# Designing an antibody Fv against Selenoprotein W-related protein

Our target is Selenoprotein W-related protein: MHVDIEYCVPCGLRDHAIDLQTALLDEYGRDLDGVRLTPDHGGVFRVAADGETVWDKDEEGSIDVDAIVSRIGE

Our starting Fv, numbered sequentially along each chain, is: VH: QVQLVQSGAEVKKPGSSVKVSCKASGGTINDVITSWVRQAPGQGLEYLGYIFLLDDFINYNEKFKGRVTITADKSTSTAYMELSSLRSEDTAVYYCARGGDEGSSYYRPMGVWGQGTMVTVSS VL: DVVMTQSPLSLPVTLGQPASISCRSSQSVLDSFGDNFLNWFQQRPGQSPRRLIYKGSNRDSGVPDRFSGSGSGTDFTLKISRVEAEDVGVYYCMQYMYVPFTFGQGTKLEIK

A model of the two together, with the target as the first chain:
Amino acid sequence: MHVDIEYCVPCGLRDHAIDLQTALLDEYGRDLDGVRLTPDHGGVFRVAADGETVWDKDEEGSIDVDAIVSRIGE
Amino acid sequence: QVQLVQSGAEVKKPGSSVKVSCKASGGTINDVITSWVRQAPGQGLEYLGYIFLLDDFINYNEKFKGRVTITADKSTSTAYMELSSLRSEDTAVYYCARGGDEGSSYYRPMGVWGQGTMVTVSS
Amino acid sequence: DVVMTQSPLSLPVTLGQPASISCRSSQSVLDSFGDNFLNWFQQRPGQSPRRLIYKGSNRDSGVPDRFSGSGSGTDFTLKISRVEAEDVGVYYCMQYMYVPFTFGQGTKLEIK
Repeated sequence: MHVDIEYCVPCGLRDHAIDLQTALLDEYGRDLDGVRLTPDHGGVFRVAADGETVWDKDEEGSIDVDAIVSRIGE
Repeated sequence: QVQLVQSGAEVKKPGSSVKVSCKASGGTINDVITSWVRQAPGQGLEYLGYIFLLDDFINYNEKFKGRVTITADKSTSTAYMELSSLRSEDTAVYYCARGGDEGSSYYRPMGVWGQGTMVTVSS
Repeated sequence: DVVMTQSPLSLPVTLGQPASISCRSSQSVLDSFGDNFLNWFQQRPGQSPRRLIYKGSNRDSGVPDRFSGSGSGTDFTLKISRVEAEDVGVYYCMQYMYVPFTFGQGTKLEIK
């Protein structure tokens, strides 16, 4: 499974992206093929697993690391 | 506190290139957004692009269509902006500006400004 | 590109009186967390720009409290409660929600 975390740089969301990457590797390490961080703009924070969106900040209204980690494992 | 010191004024011919440097003094550019902005005589401010070294990430204003190249040297805390294929309308003061001094605000653009570099393009 | 429109473009003010500058964006610069990605800058004659306000309403360190920013989404206002001689210059709004970052045209503040 490849996870992609897209985050808005000037929004200050890099730390959230790194925290999520760390949490995913801690939980699933051997079961993941990688966790990619993708810089972007426009208020984005979007998490995709094998191209399927799992979390979108604009839809969810938050960044919940534990909830995102749980969804990845579903 | 942090100061941005830019290279000196330049006079260039049309079709040539210019490379402007921006060195951080009393701090670094390694963990902040560093932006480039220009101002033609008597005109407003225009964004050229930024570099964020932690993510190895660069954004360019597409208006310049590859004429602008932004680079940096972490070891010297110096950013560079090169503008190629110069035209007379590129005559402007070129500014570098970095994220603010506060750690939690380093993402917020243009908190500290360089003194500006006058680039004059004339035949 | 997001177009930033300032009004007025020229603002003569009597010393000690209030001043108000409007900035409108062609797209909302408000994110889903409630932050507005809009800065205000002051450029005194012959000087580099200086950031006054970040995220629409937050004063930078060292900016006098007579400066205040308000508004959200597409409509923003910079106010100076009592204009002083040192406030002469050009004021710019800038959005940084989207790339390229874009500035308003500038508002030239003068003492009349």

Every structure and outcome here is a computational prediction, and none has been tested by experiment.

## 1. Light position 33

We begin in CDR-L1 with F to L at light position 33, and predicted binding is stronger. The phenylalanine lies against target K57, S62 and I63. Leucine keeps only the first two, while neighbouring light S32 gains a hydrogen bond to the target K57 backbone. Perhaps the smaller side chain lets the loop settle closer. This variant becomes our reference, the design we build on and compare against.

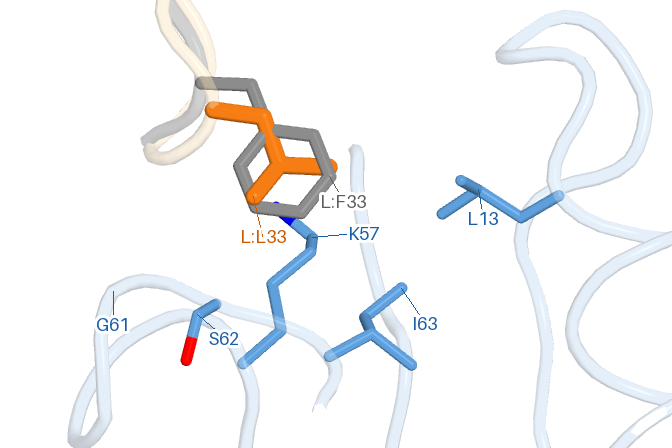
F to L at light position 33, with the old side chain gray, the new one orange, and target residues including K57, S62 and I63 blue. Dashes in these pictures mark polar contacts in a single prediction; the text goes by what most predictions agree on, which may be fewer bonds.

## 2. Light position 32

Next door, S to G at light position 32 ranks lower than the reference. Serine hydrogen-bonds to target K57 and D58 and rests against D58. Glycine offers just a backbone hydrogen bond to D58, so the serine hydroxyl seems worth having. We keep it.

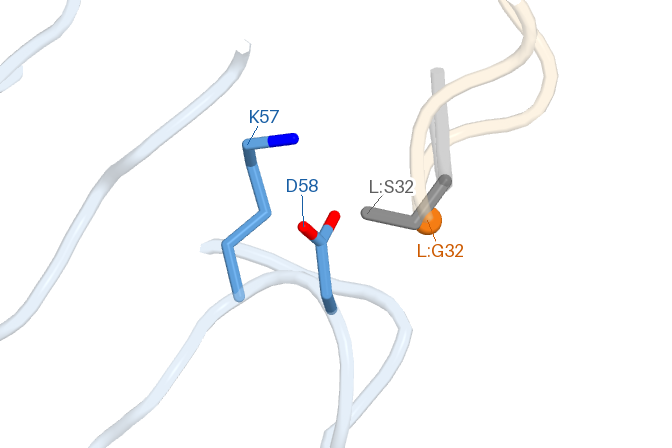
S to G at light position 32, beside target K57 and D58.

## 3. Light positions 32 and 37

Now we pair S to D at light position 32 with F to G at light position 37. Predicted affinity decreases sharply. The aspartate trades serine's hydrogen bonds for a salt bridge to target K57, but light D31 loses its own bridge to that lysine. Light L33 leaves target K57 and S62 for H16, and removing the light F37 ring ends its contact with target C11. Either substitution could be responsible, and we take neither.

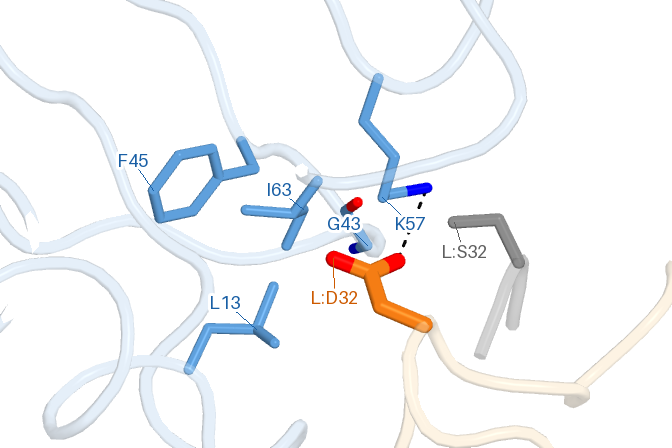
S to D at light position 32, near target K57 and I63, with the old binder laid onto the new pose.

## 4. Light position 33

What about L to Y at light position 33? It underperforms badly in silico. Tyrosine keeps leucine's contacts with target K57 and S62, reaches I63 and even hydrogen-bonds to its backbone, so the contacts don't explain the drop. Both aromatic residues rank below leucine, which suggests that a bulky ring fits poorly here. Leucine stays.

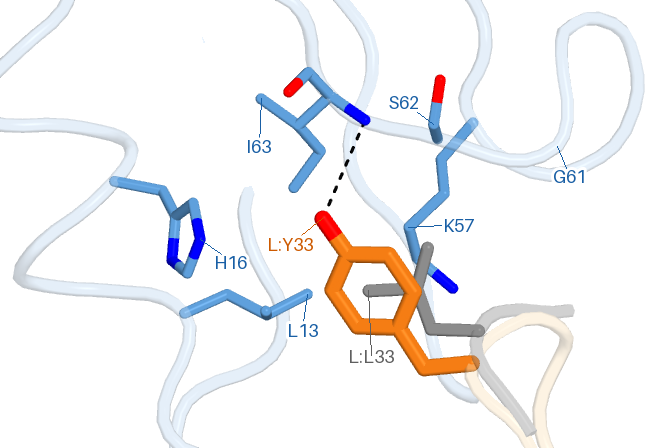
L to Y at light position 33, with target K57, S62 and I63.

## 5. Heavy position 107 and light position 98

Here we make Y to H at both heavy position 107 and light position 98, and the pair outperforms the reference in silico. Heavy H107 covers target P10, C11 and G12, just as tyrosine does. Light H98 gives up tyrosine's contact with target G42, while light M97 picks up target G43. This variant alone cannot tell us which histidine helps. Both enter the reference.

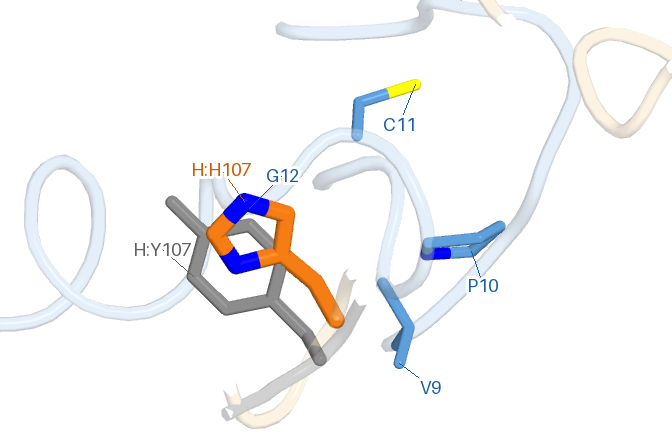
Y to H at heavy position 107, alongside target V9, P10, C11 and G12.

## 6. Heavy position 102

With E to D at heavy position 102, predicted binding is essentially unchanged. Neither acid has a lasting contact with the target, which probably explains why this CDR-H3 position tolerates shortening. Heavy Y106 loses touch with target G12, at no evident cost. The reference stands.

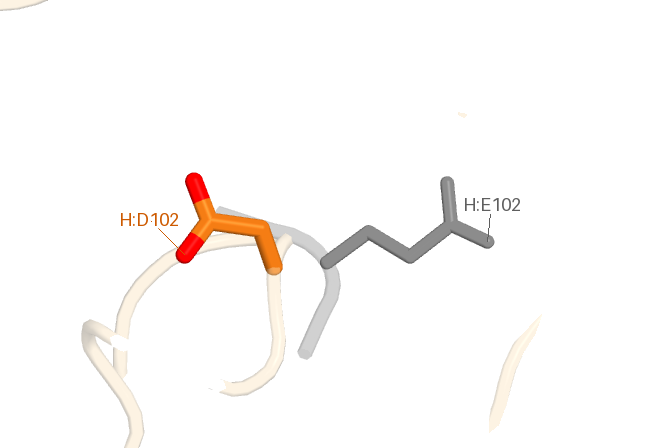
E to D at heavy position 102, with no target residue close enough to draw.

## 7. Heavy position 59 and light position 33

We combine N to Y at heavy position 59 with L to Y at light position 33, and predicted binding is weaker. Heavy Y59 meets target H41 as asparagine does, light F101 joins it there, and light Y33 again bonds to the target I63 backbone. However, heavy F57 loses target D40, and heavy Y106 loses both target G12 and its hydrogen bond to the R14 backbone. Variant 4 makes light Y33 a suspect, though heavy Y59 is untested alone. We keep neither.

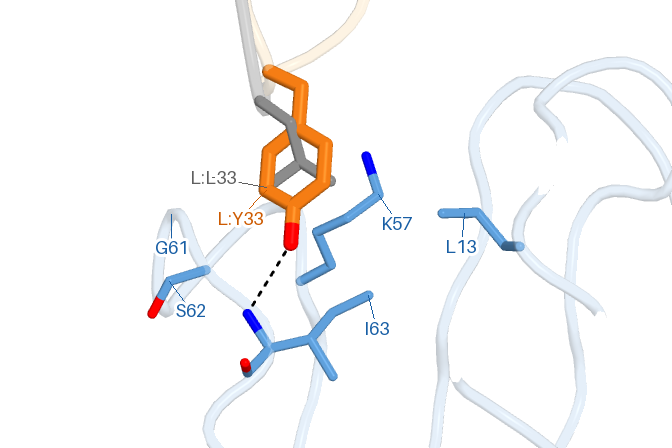
L to Y at light position 33, among target L13, K57, S62 and I63.

## 8. Heavy position 107

Now a reversal, H to Y at heavy position 107, with light H98 left in place. The variant ranks lower, so heavy H107 is predicted to help in its own right, and it stays. Both rings touch target P10, C11 and G12, and the only loss is between light M97 and target G43. The smaller ring may fit better, but the contacts give little explanation.

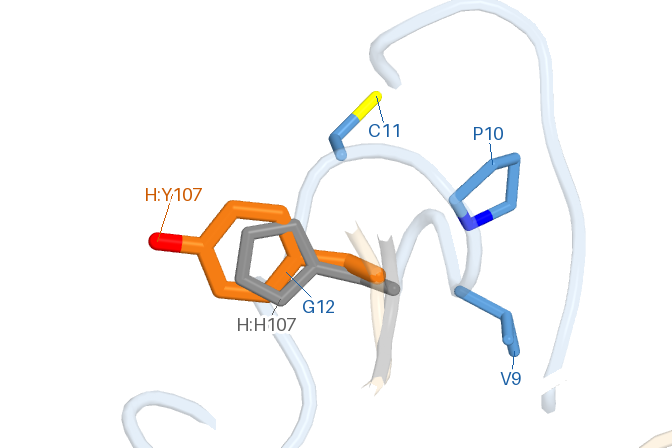
H to Y at heavy position 107, next to target P10, C11 and G12.

## 9. Heavy position 55 and light position 97

Together, D to E at heavy position 55 and M to F at light position 97 are predicted to be very harmful. In the reference, heavy D55 forms a salt bridge with target R14 and a hydrogen bond with Y7, while light M97 lies over target G42 and G43, bonding backbone to backbone with G42. The variant cannot be placed reliably on the target, so we have no new contacts to interpret. Extra bulk at either site might be the trouble, and both substitutions are dropped.

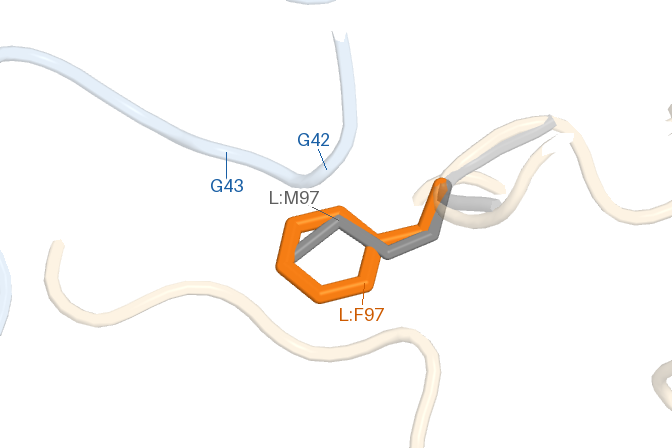
M to F at light position 97, near target G42 and G43, with the variant laid onto the earlier design's pose.

## 10. Heavy positions 55 and 57

We try D to E at heavy position 55 again, this time with F to Y at heavy position 57. The result ranks far lower. Glutamate retains the salt bridge to target R14, but loses the packing against it and the hydrogen bond to target Y7. Heavy Y57 keeps target V9, P39 and D40, yet target H41 parts from it, and from heavy Y50 and N59 too. Both glutamate variants fare poorly, hinting that aspartate's shorter reach matters, although neither isolates it. The reference is unchanged.

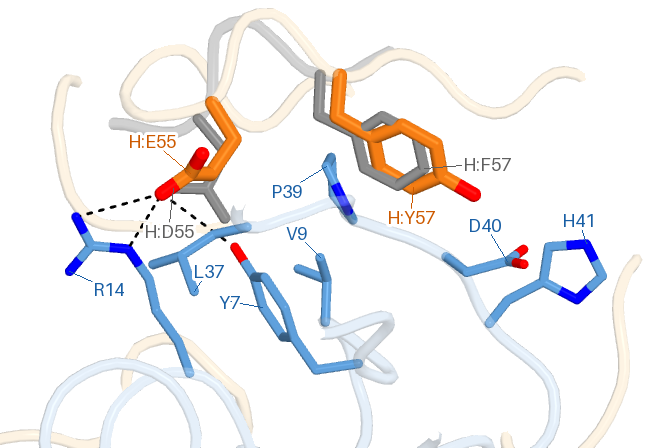
D to E at heavy position 55 and F to Y at heavy position 57, with target Y7, R14, P39 and H41.

## 11. Light positions 30 and 97

Next come L to Q at light position 30 and M to L at light position 97. Predicted affinity increases. Light position 30 has no stable target contact before or after. Light L97 preserves the backbone hydrogen bond and packing with target G42 and lets go of G43. Leucine may suit this glycine loop, or glutamine may suit its own surroundings, but the contacts don't settle it. We carry both forward as the reference.

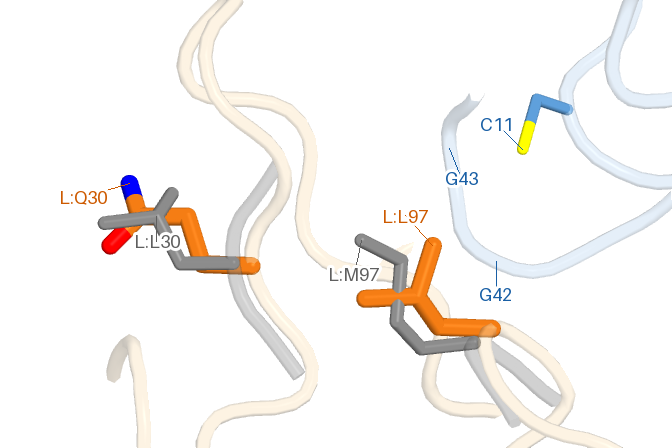
L to Q at light position 30 and M to L at light position 97, with target C11, G42 and G43.

## 12. Heavy position 52 and light position 97

The variant with F to Y at heavy position 52 and L to I at light position 97 underperforms in silico. Heavy Y52 still touches target R14 but loses V9, while light I97 holds on to target G42 and adds G43. Losing the hydrophobic valine contact is one plausible cost, and isoleucine's branching near the backbone is another. Neither substitution is retained.

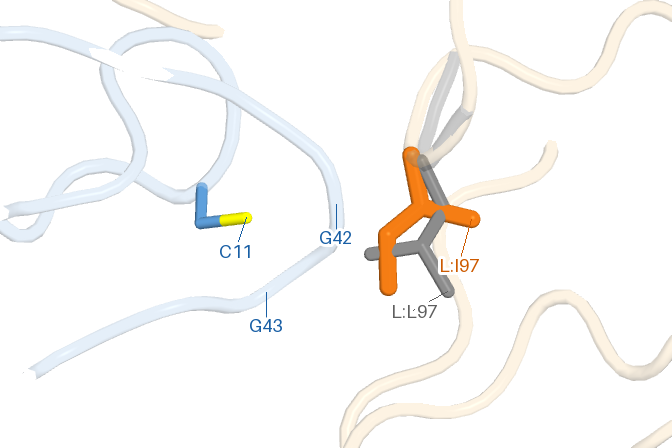
L to I at light position 97, beside target C11, G42 and G43.

## 13. Heavy position 106

Take Y to R at heavy position 106: predicted binding is weaker. Tyrosine sits against target G12 and R14 and hydrogen-bonds to the R14 backbone. With arginine the Fv adopts a different pose, in which this residue forms a salt bridge to target D40, touches H41 and G42, and makes a backbone hydrogen bond with G42. Apparently these gains don't repay the loss of the earlier arrangement, so we stay with tyrosine.

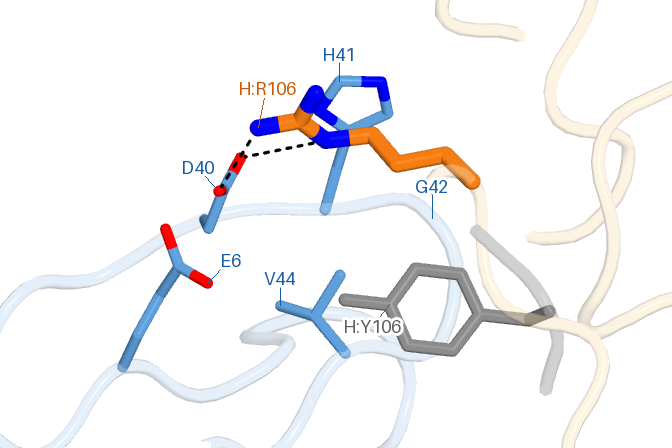
Y to R at heavy position 106, near target D40, H41 and G42, with the old binder laid onto the new pose.

## 14. Light position 97

On its own, L to H at light position 97 is predicted to be harmful. The backbone hydrogen bond to target G42 survives, but the packing against it goes. A polar ring probably covers this glycine less well than an aliphatic side chain does. Leucine remains.

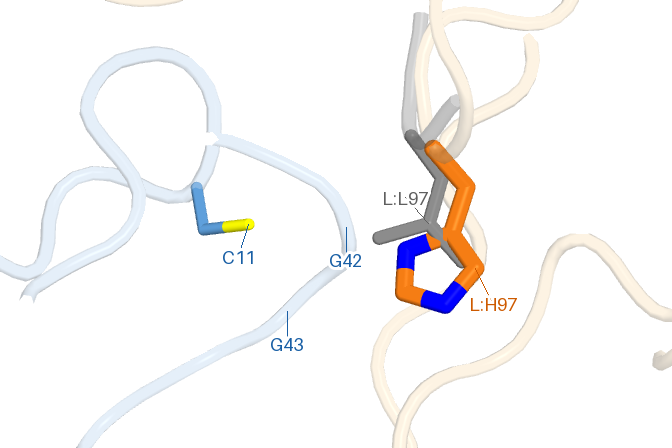
L to H at light position 97, with target C11, G42 and G43.

## 15. Light position 96

When we make Y to L at light position 96, predicted affinity decreases steeply. Tyrosine rests on target P10, whereas leucine only grazes it. Aromatic rings pair well with proline, and losing that pairing likely explains the drop. We keep tyrosine.

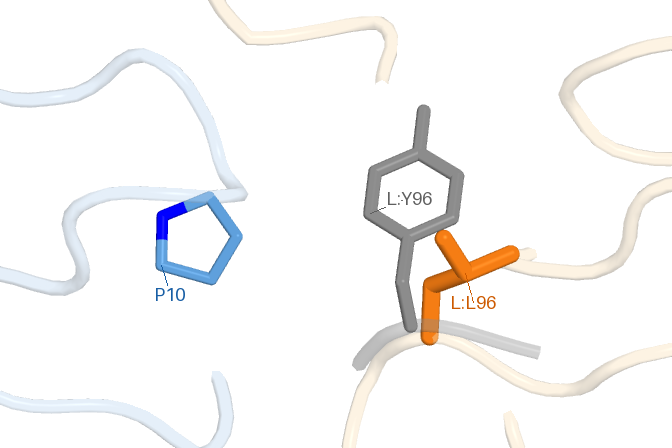
Y to L at light position 96, beside target P10.

## 16. Heavy positions 34 and 53

Combining T to V at heavy position 34 with L to D at heavy position 53 makes predicted binding much weaker. Neither position steadily touches the target in either design, yet the pose shifts. Heavy I33 loses target V9, heavy D55 stops packing against target R14, and heavy Y106 loses its bond to that arginine's backbone. One or both positions may support the binding loops, and we discard the pair.

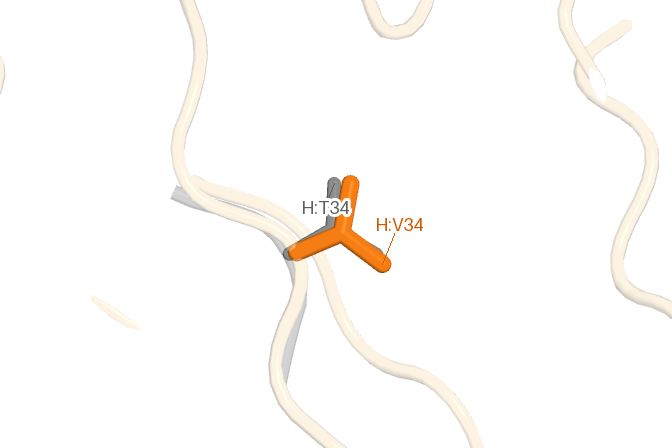
T to V at heavy position 34, with the old binder laid onto the new pose and no target residue close enough to draw.

## What this target wants

Variant 11 is our best design and ranks far higher than the start. It carries heavy H107 and light Q30, L33, L97 and H98: VH: QVQLVQSGAEVKKPGSSVKVSCKASGGTINDVITSWVRQAPGQGLEYLGYIFLLDDFINYNEKFKGRVTITADKSTSTAYMELSSLRSEDTAVYYCARGGDEGSSYHRPMGVWGQGTMVTVSS VL: DVVMTQSPLSLPVTLGQPASISCRSSQSVQDSLGDNFLNWFQQRPGQSPRRLIYKGSNRDSGVPDRFSGSGSGTDFTLKISRVEAEDVGVYYCMQYLHVPFTFGQGTKLEIK

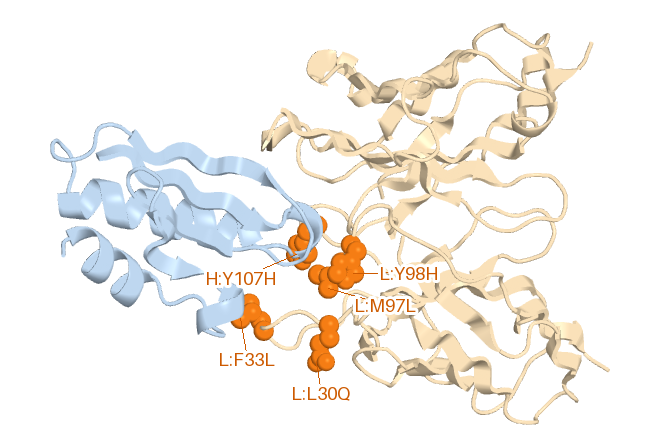
The whole final complex, with the target pale blue, the binder pale orange, and side chains that differ from the start as orange spheres.

So what do the predictions favor? Around target V9 to G12, they favor rings: light Y96 and F101 on P10, light F37 on C11, heavy F52 on V9, and histidine over tyrosine at heavy position 107. At target R14, the favored design keeps aromatic heavy Y106 and the short acid heavy D55. Heavy Y50, F57 and N59 gather around target H41. The evidence is clearest for light Y96 and heavy Y106 and H107, each tested alone.

At target K57 and D58, the predictions favor the hydroxyl of light S32, flanked by acidic light D31 and a modest hydrophobe, light L33. At target G42, they favor a backbone hydrogen bond together with aliphatic packing, as light L97 provides.

They argue against rings at light positions 33 and 97, and against arginine at heavy position 106. They also suggest caution with loop-supporting residues that never touch the target. Above all, an added hydrogen bond or salt bridge is no guarantee of stronger predicted binding.